# Mutating a nanobody against an Enterococcus rhodanese domain

The surface this nanobody covers is mostly helix with a few adjoining loops, and it combines a pair of arginines, a hydrophobic patch and a polar edge. It belongs to a rhodanese domain-containing protein from Enterococcus.

Target: MRSMNVQDFQAIVGQKEVVILDIRDKGAFEEFHLPNAISMPTTSLPNRLHELDKETTYYVLSHSGRRSDIIAQFLNNEGFNAYHIIGGMKAFRQLAA

Starting nanobody: EVKLVESGGGLVQPGGSLRLSCAASGSISNYLIVGWYRQTPGKQRDLVADIYPNGDTEYGDSVKGRFTISRDNTKNTVYLQMNSLKPEDTAVYYCYGLSPNLKIYWGQGTQVTVSS

Backbone model:
């Protein structure tokens, strides 16, 4: 199981080596996104897999954690290194409030 | 390879209801995500609703509480029940599916117009 709760995620957000794969819709990303985040919406991700590299660990972030659970599992099955952020941006924002 | 065909769009007055259907040409029961997006002219597509294999659902904030997604796997059909419609819901509604091998399929869209 490759997942991370938002408390542990908050502790690493902003570190140079932390790469966030933000799979929310582009509009949500443009309104607000975390440092070191790459915008790759779920609906465009299938055509953009070649942009990802198998040496990098990606922290997959969705709105609620549902899409990122699915996408992170797929990426790991394809040989990438991916963690799903439990509860997504919604849980992260509630923690910071 | 699956084809998705939407139906049920049309003109409705504010406060009215519509039920959209999305018929798939083959099985979508093992798809990772099935759902609906909508698009207004000049804007990007916005998430309306997702339904997952275990039956869980997720909705866009502007439609939560008014719209309900459901599916009938025996008919390979996804539904969107739209209640309490507002002029802001006017859009082309697209059915979509994300297959187990991470391919995305879109329908051609159905127009929904909410106007008095």
């Amino acid at each position: 199981m490759r997942s991370m709760n938002v408390q542990d995620f908050q502790a690493i957000v902003g570190q140079k080596e932390v790469v966030i794969l933000d799979i929310r819709d582009k509009g949500a990303f443009e309104e607000f996104h975390l440092p070191n985040a790459i915008s790759m919406p779920t609906t465009s991700l299938p055509n953009r897999l070649h942009e990802l590299d198998k040496e990098t660990t990606y922290y997959v972030l969705s709105h609620s954690g549902r899409r990122s659970d699915i996408i992170a599992q797929f990426l790991n099955n394809e040989g990438f290194n991916a963690y799903h952020i439990i509860g997504g941006m919604k849980a992260f924002r509630q923690l910071a409030a | 390879e699956v084809k998705l065909v939407e139906s049920g769009g049309g003109l409705v007055q504010p406060g009215g209801s519509l039920r959209l259907s999305c018929a798939a040409s083959g099985s979508i029961s093992n798809y990772l995500i099935v759902g609906w997006y909508r698009q207004t002219p000049g804007k990007q597509r916005d998430l309306v609703a997702d339904i997952y294999p275990n039956g869980d659902t997720e909705y866009g904030d502007s439609v939560k509480g008014r719209f309900t997604i459901s599916r009938d796997n025996t008919k390979n059909t996804v539904y969107l029940q739209m209640n309490s419609l507002k002029p802001e819901d006017t859009a082309v509604y697209y059915c979509y599916g994300l297959s187990p091998n991470l391919k995305i399929y879109w329908g051609q869209g159905t127009q929904v117009t909410v106007s008095s």

All structures and binding outcomes here are computed, not measured. Numbering runs sequentially along each chain, without an antibody scheme. Each mutant is built on and compared with the baseline, meaning the best design so far.

## D50E/Y52Q/Y96G

D50E/Y52Q/Y96G is predicted to weaken binding severely. In the baseline, the target's Arg67 forms a salt bridge with binder Asp50 (CDR2) and a hydrogen bond with binder Tyr96 (CDR3), while Tyr52 (CDR2) rests on target Arg66 and Ile70. The mutant lengthens the acid and removes both rings. It has no reliable pose, and the blame can't be divided.

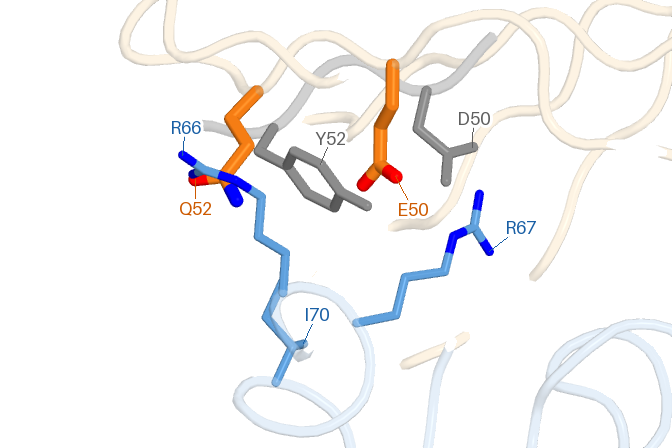
Y52Q and D50E beside target Arg66, Arg67 and Ile70, with old side chains gray, new ones orange and target residues blue. Throughout, dashed lines are the polar contacts of just the one model drawn; only those that persist from model to model count as bonds in the text.

## I104Q

What I104Q does to predicted binding is essentially nothing. In CDR3, Ile104 packs against target Thr43 and Pro46. Glutamine keeps the Thr43 packing and hydrogen-bonds to its backbone, but gives up Pro46. Elsewhere, binder Tyr37 loses a hydrogen bond to target Asp25, and binder Tyr52 gains one to the target's Arg67 backbone. The trades seem to cancel, and the baseline stays.

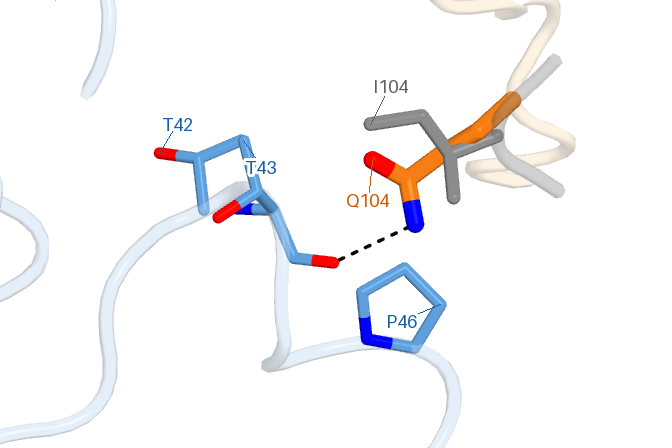
I104Q beside target Thr42, Thr43 and Pro46.

## D50S/Y96W/I104V

D50S/Y96W/I104V is expected to bind far less avidly than the baseline, and no dependable pose emerges. Serine lacks the charge that pairs with target Arg67, tryptophan lacks the tyrosine hydroxyl, and valine has less reach toward target Thr43 and Pro46. I suspect the changes around Arg67, though none is isolated here.

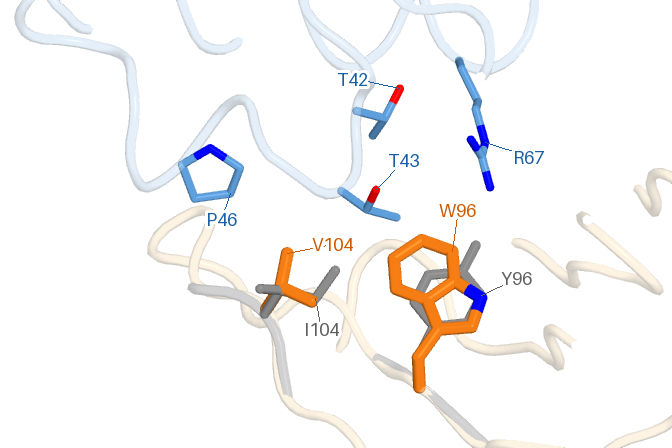
I104V and Y96W, laid onto the baseline pose, with target Thr42, Thr43, Pro46 and Arg67.

## Y52F/D56G/L98M

The predicted affinity class for Y52F/D56G/L98M is badly compromised. Phenylalanine preserves the ring at 52, and Leu98 in CDR3 only grazes the target to begin with. Glycine, however, removes the acid of CDR2 Asp56, which forms a salt bridge with target Arg66. That looks the likeliest cause, but the pose is too uncertain to check.

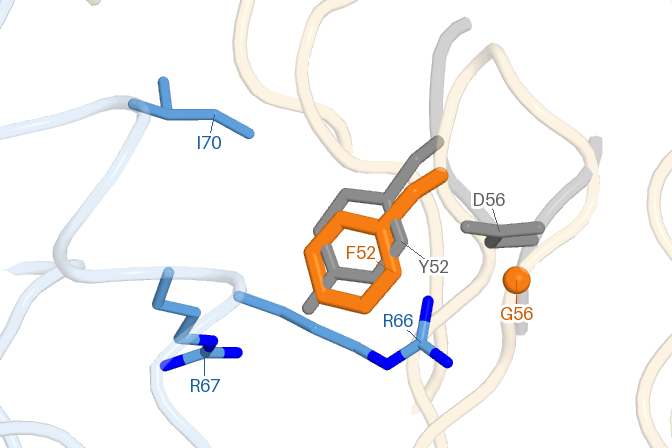
Y52F and D56G near target Arg66, Arg67 and Ile70.

## D50Y/E58R/L102I

Here's the takeaway for D50Y/E58R/L102I: predicted binding deteriorates sharply. The acid facing target Arg67 goes, and CDR2 Glu58, which hydrogen-bonds to target Ser64, becomes a positive charge near the arginines. CDR3 Leu102, which lies on target Leu45, Pro46, Leu49 and Phe74, changes its branching. Any of these could hurt, and the model finds no convincing placement.

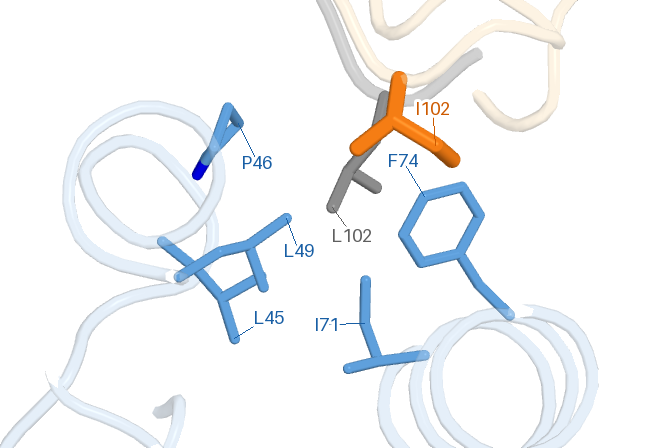
L102I, laid onto the baseline pose, with target Leu45, Pro46, Leu49, Ile71 and Phe74.

## D56A

The computed outcome for D56A, against the baseline, is a large loss. Alanine cannot replace the salt bridge to target Arg66, and this mutation alone leaves the complex without a trustworthy pose. The charge pair appears to be an anchor, and losing it could also account for the earlier mutant containing D56G.

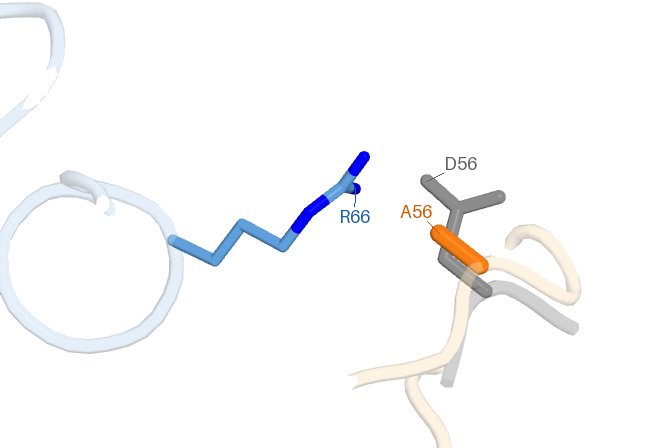
D56A beside target Arg66.

## L32V/Y96D/L102P

L32V/Y96D/L102P is predicted to weaken binding greatly. Valine shortens CDR1 Leu32, which touches target Ile70. Aspartate at 96 could suit target Arg67 in charge, but is much shorter than tyrosine. Proline constrains CDR3 and offers less side chain to the hydrophobic patch. With no settled pose, these remain possibilities.

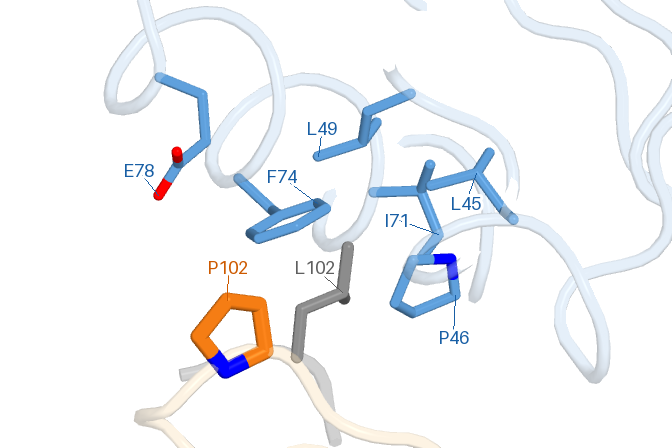
L102P near target Leu45, Pro46, Leu49, Ile71 and Phe74.

## D50G

What D50G does to modelled binding is reduce it drastically. Glycine removes the carboxylate paired with target Arg67, and no credible pose remains. The earlier mutants with glutamate, serine or tyrosine here also fared badly, albeit alongside other mutations. Both charge and reach may matter at this position.

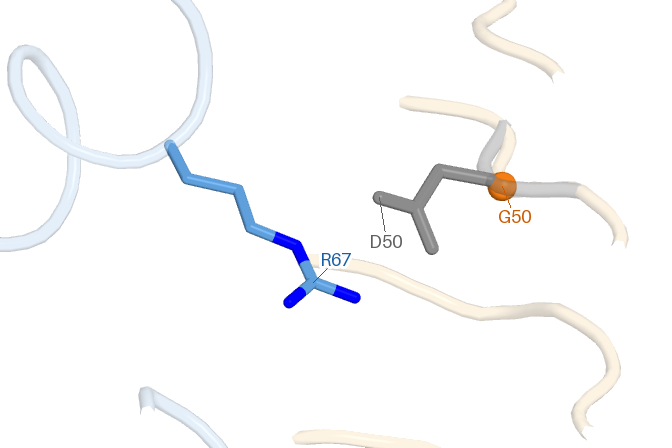
D50G, laid onto the baseline pose, beside target Arg67.

## Y52E/N54E/L102F

Y52E/N54E/L102F is expected to bind much less avidly than the baseline. Extra acids near target Arg66 sound attractive, but they replace the ring covering target Ile70 and the CDR2 asparagine that hydrogen-bonds to Arg66. They may also repel the binder's own acids, while phenylalanine adds bulk at 102. The pose is unresolved, so the cause is too.

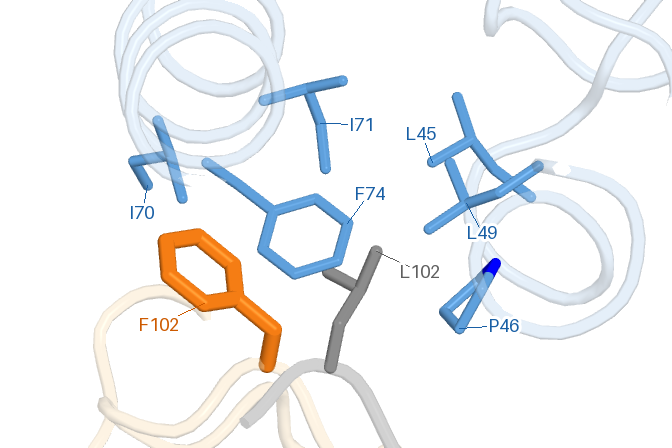
L102F with target Leu45, Pro46, Leu49, Ile70, Ile71 and Phe74.

## E58Q

For E58Q, predicted affinity is heavily compromised, with no reliable pose. Glutamine is about the size of glutamate and could in principle still hydrogen-bond to target Ser64. What it lacks is negative charge, which suggests that attraction to the nearby target arginines matters here.

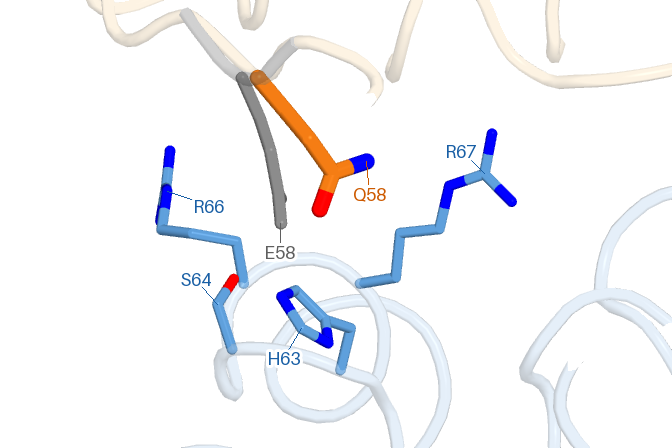
E58Q, laid onto the baseline pose, with target His63, Ser64, Arg66 and Arg67.

## Y52F/E58D/I104Q

The takeaway for Y52F/E58D/I104Q is that predicted binding improves. Asp58 keeps the hydrogen bond to target Ser64 and adds a salt bridge to Arg66. Phe52 lies against target Arg66 and Arg67, while binder Ile33 takes up contact with Ile70. Gln104 again bonds to the target's Thr43 backbone.

Since I104Q was neutral alone, the CDR2 mutations are the likelier contributors, though neither is isolated. All three carry forward.

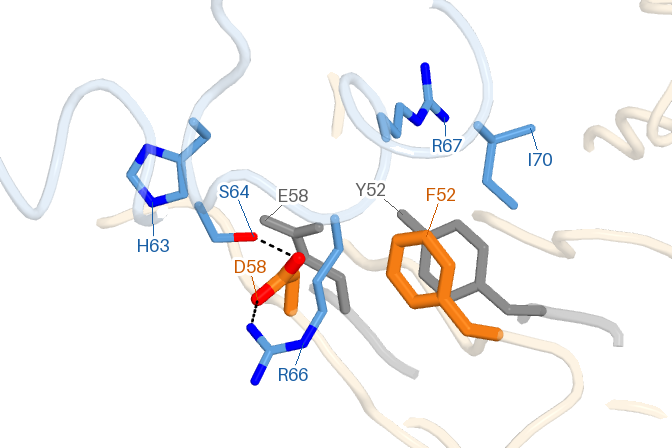
Y52F and E58D with target His63, Ser64, Arg66, Arg67 and Ile70.

## L32A

With the new baseline as the comparison, L32A is a predicted gain. Leu32 no longer has a steady target contact in that baseline, yet the smaller alanine packs against target Ile70. Binder Ile33 also regains target Arg67, and Gln104 reaches target Pro46. Trimming the side chain probably lets the nanobody sit more snugly. Ala32 is kept.

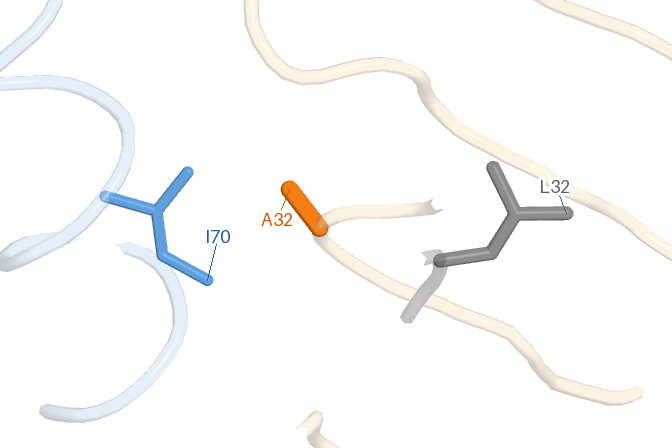
L32A beside target Ile70.

## D56E/D58Y/Y59F

D56E/D58Y/Y59F is predicted to weaken binding markedly. Glu56 still pairs with target Arg66, but Tyr58 trades the hydrogen bond to target Ser64 for packing on His63. Phe59 loses the tyrosine's faint touch on His63, and the pose shifts. As with E58Q, losing the acid at 58 is a plausible cause.

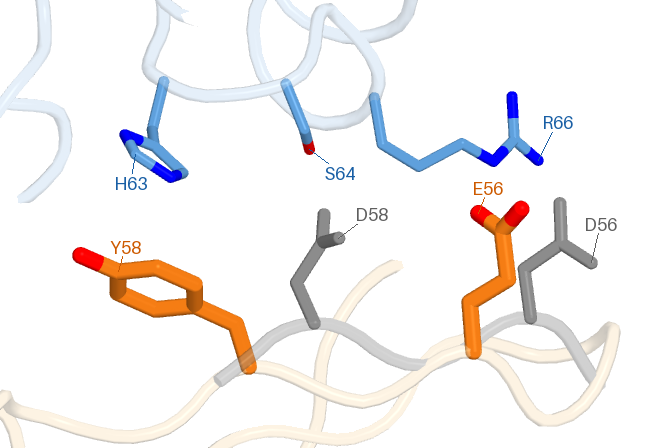
D58Y and D56E with target His63, Ser64 and Arg66.

## D56E/T57D/D58W

D56E/T57D/D58W reduces expected binding steeply. Glu56 keeps the salt bridge to target Arg66, while Asp57 makes no steady contact where threonine brushed that arginine. Trp58 leans on target His63 in place of bonding to Ser64, and binder Gln104 loses target Pro46. A ring seems a poor substitute for the acid, although both mutants with a ring at 58 also carry D56E.

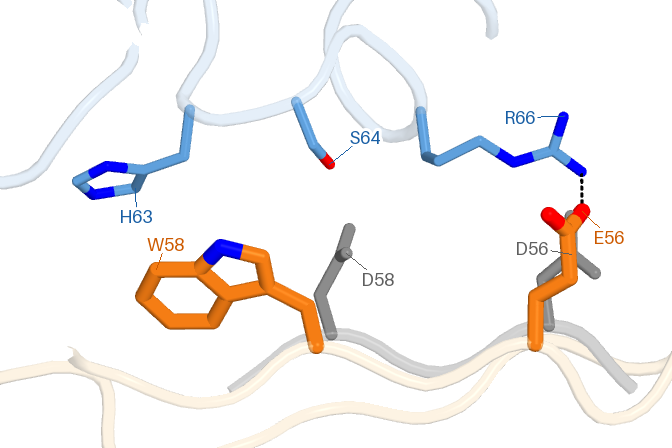
D58W and D56E with target His63, Ser64 and Arg66.

## Y31F/G55N/N101S

Y31F/G55N/N101S is predicted to bind more avidly than the baseline. Positions 31 (CDR1) and 55 (CDR2) have no steady target contact before or after, and serine at 101 (CDR3) skims target Phe74 just as asparagine does. The contacts don't explain the gain. All three mutations join the baseline.

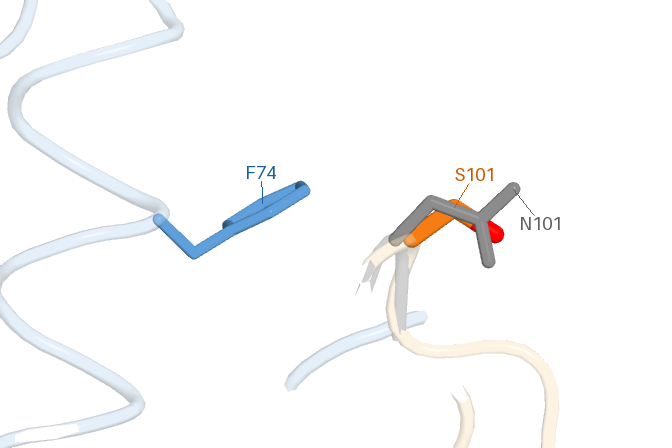
N101S near target Phe74.

## D56G/T57A/L102F

Predicted affinity for D56G/T57A/L102F falls into the badly compromised class. Gly56 gives up the salt bridge to target Arg66, and Ala57, like threonine, hardly touches it. In this baseline Leu102 contacts target Pro46, Ile71 and Phe74, and phenylalanine exchanges Ile71 for Leu45 and Leu49. Neither that packing nor a salt bridge from binder Asp58 to Arg66 rescues the mutant. Given D56A, the missing acid is my main suspect.

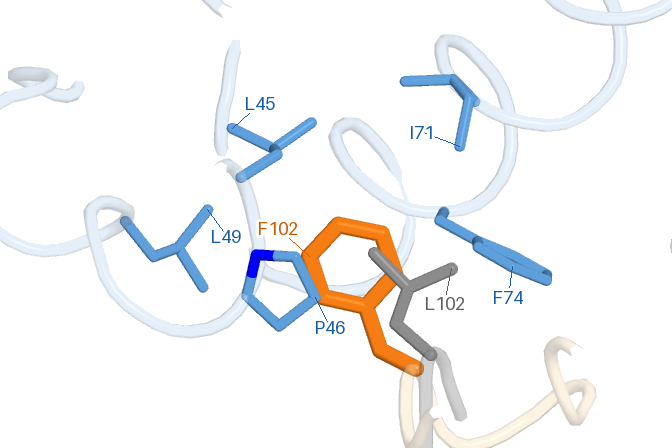
L102F with target Leu45, Pro46, Leu49, Ile71 and Phe74.

## D58Y/S101L/Q104R

The takeaway for D58Y/S101L/Q104R is that computed binding deteriorates badly. The nanobody adopts a different pose, and Tyr58 and Arg104 lose the hydrogen bonds their predecessors make to target Ser64 and Thr43. Arg104 instead bonds to the backbone of target Val13 and Lys16, while Leu101 packs on target Phe32, Leu34, Phe92 and Ala96. These new contacts apparently don't make up for the original site.

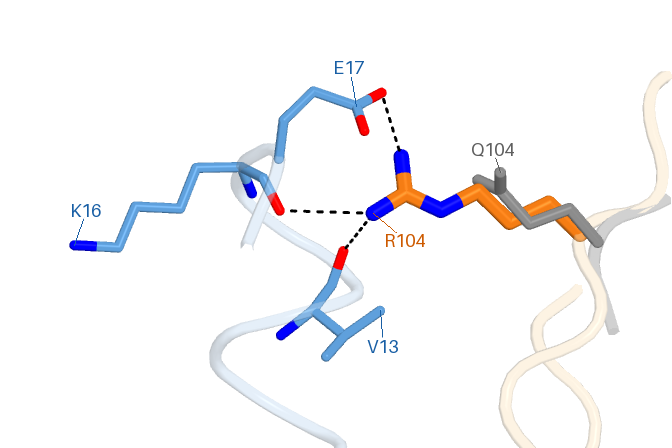
Q104R near target Val13, Lys16 and Glu17, with the previous binder laid onto the new pose.

## The resulting design

The best design overall carries Y31F/L32A/Y52F/G55N/E58D/N101S/I104Q. It is predicted to bind far better than the starting nanobody, with a confidently modelled interface.

Final nanobody: EVKLVESGGGLVQPGGSLRLSCAASGSISNFAIVGWYRQTPGKQRDLVADIFPNNDTDYGDSVKGRFTISRDNTKNTVYLQMNSLKPEDTAVYYCYGLSPSLKQYWGQGTQVTVSS

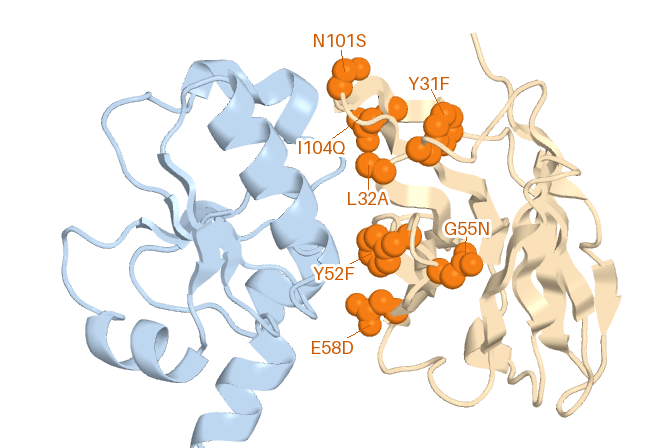
The whole final complex, with the target pale blue, the binder pale orange and side chains that differ from the start as orange spheres.

## What this target wants

Above all, the predictions favor a set of CDR2 acids: Asp50 for target Arg67, Asp56 for Arg66, and an acid at 58 for Ser64. Neutralizing any one alone brings a large predicted loss. The best design has aspartate at 58, though its extra bridge to Arg66 comes and goes between models.

Around target Ile70, they favor a small side chain at binder position 32, alongside Ile33 and an aromatic ring at 52. Leu102 covers target Pro46, Ile71 and Phe74, while Tyr37, Tyr96, Gln104 and Trp106 gather on target Thr43. Position 104 accepts either isoleucine or glutamine.

The models argue against putting rings or a positive charge at 58, or replacing Tyr96 or Leu102, although those changes appear only in combination with others. Nor do they reward extra contacts that come at the cost of one of the acids.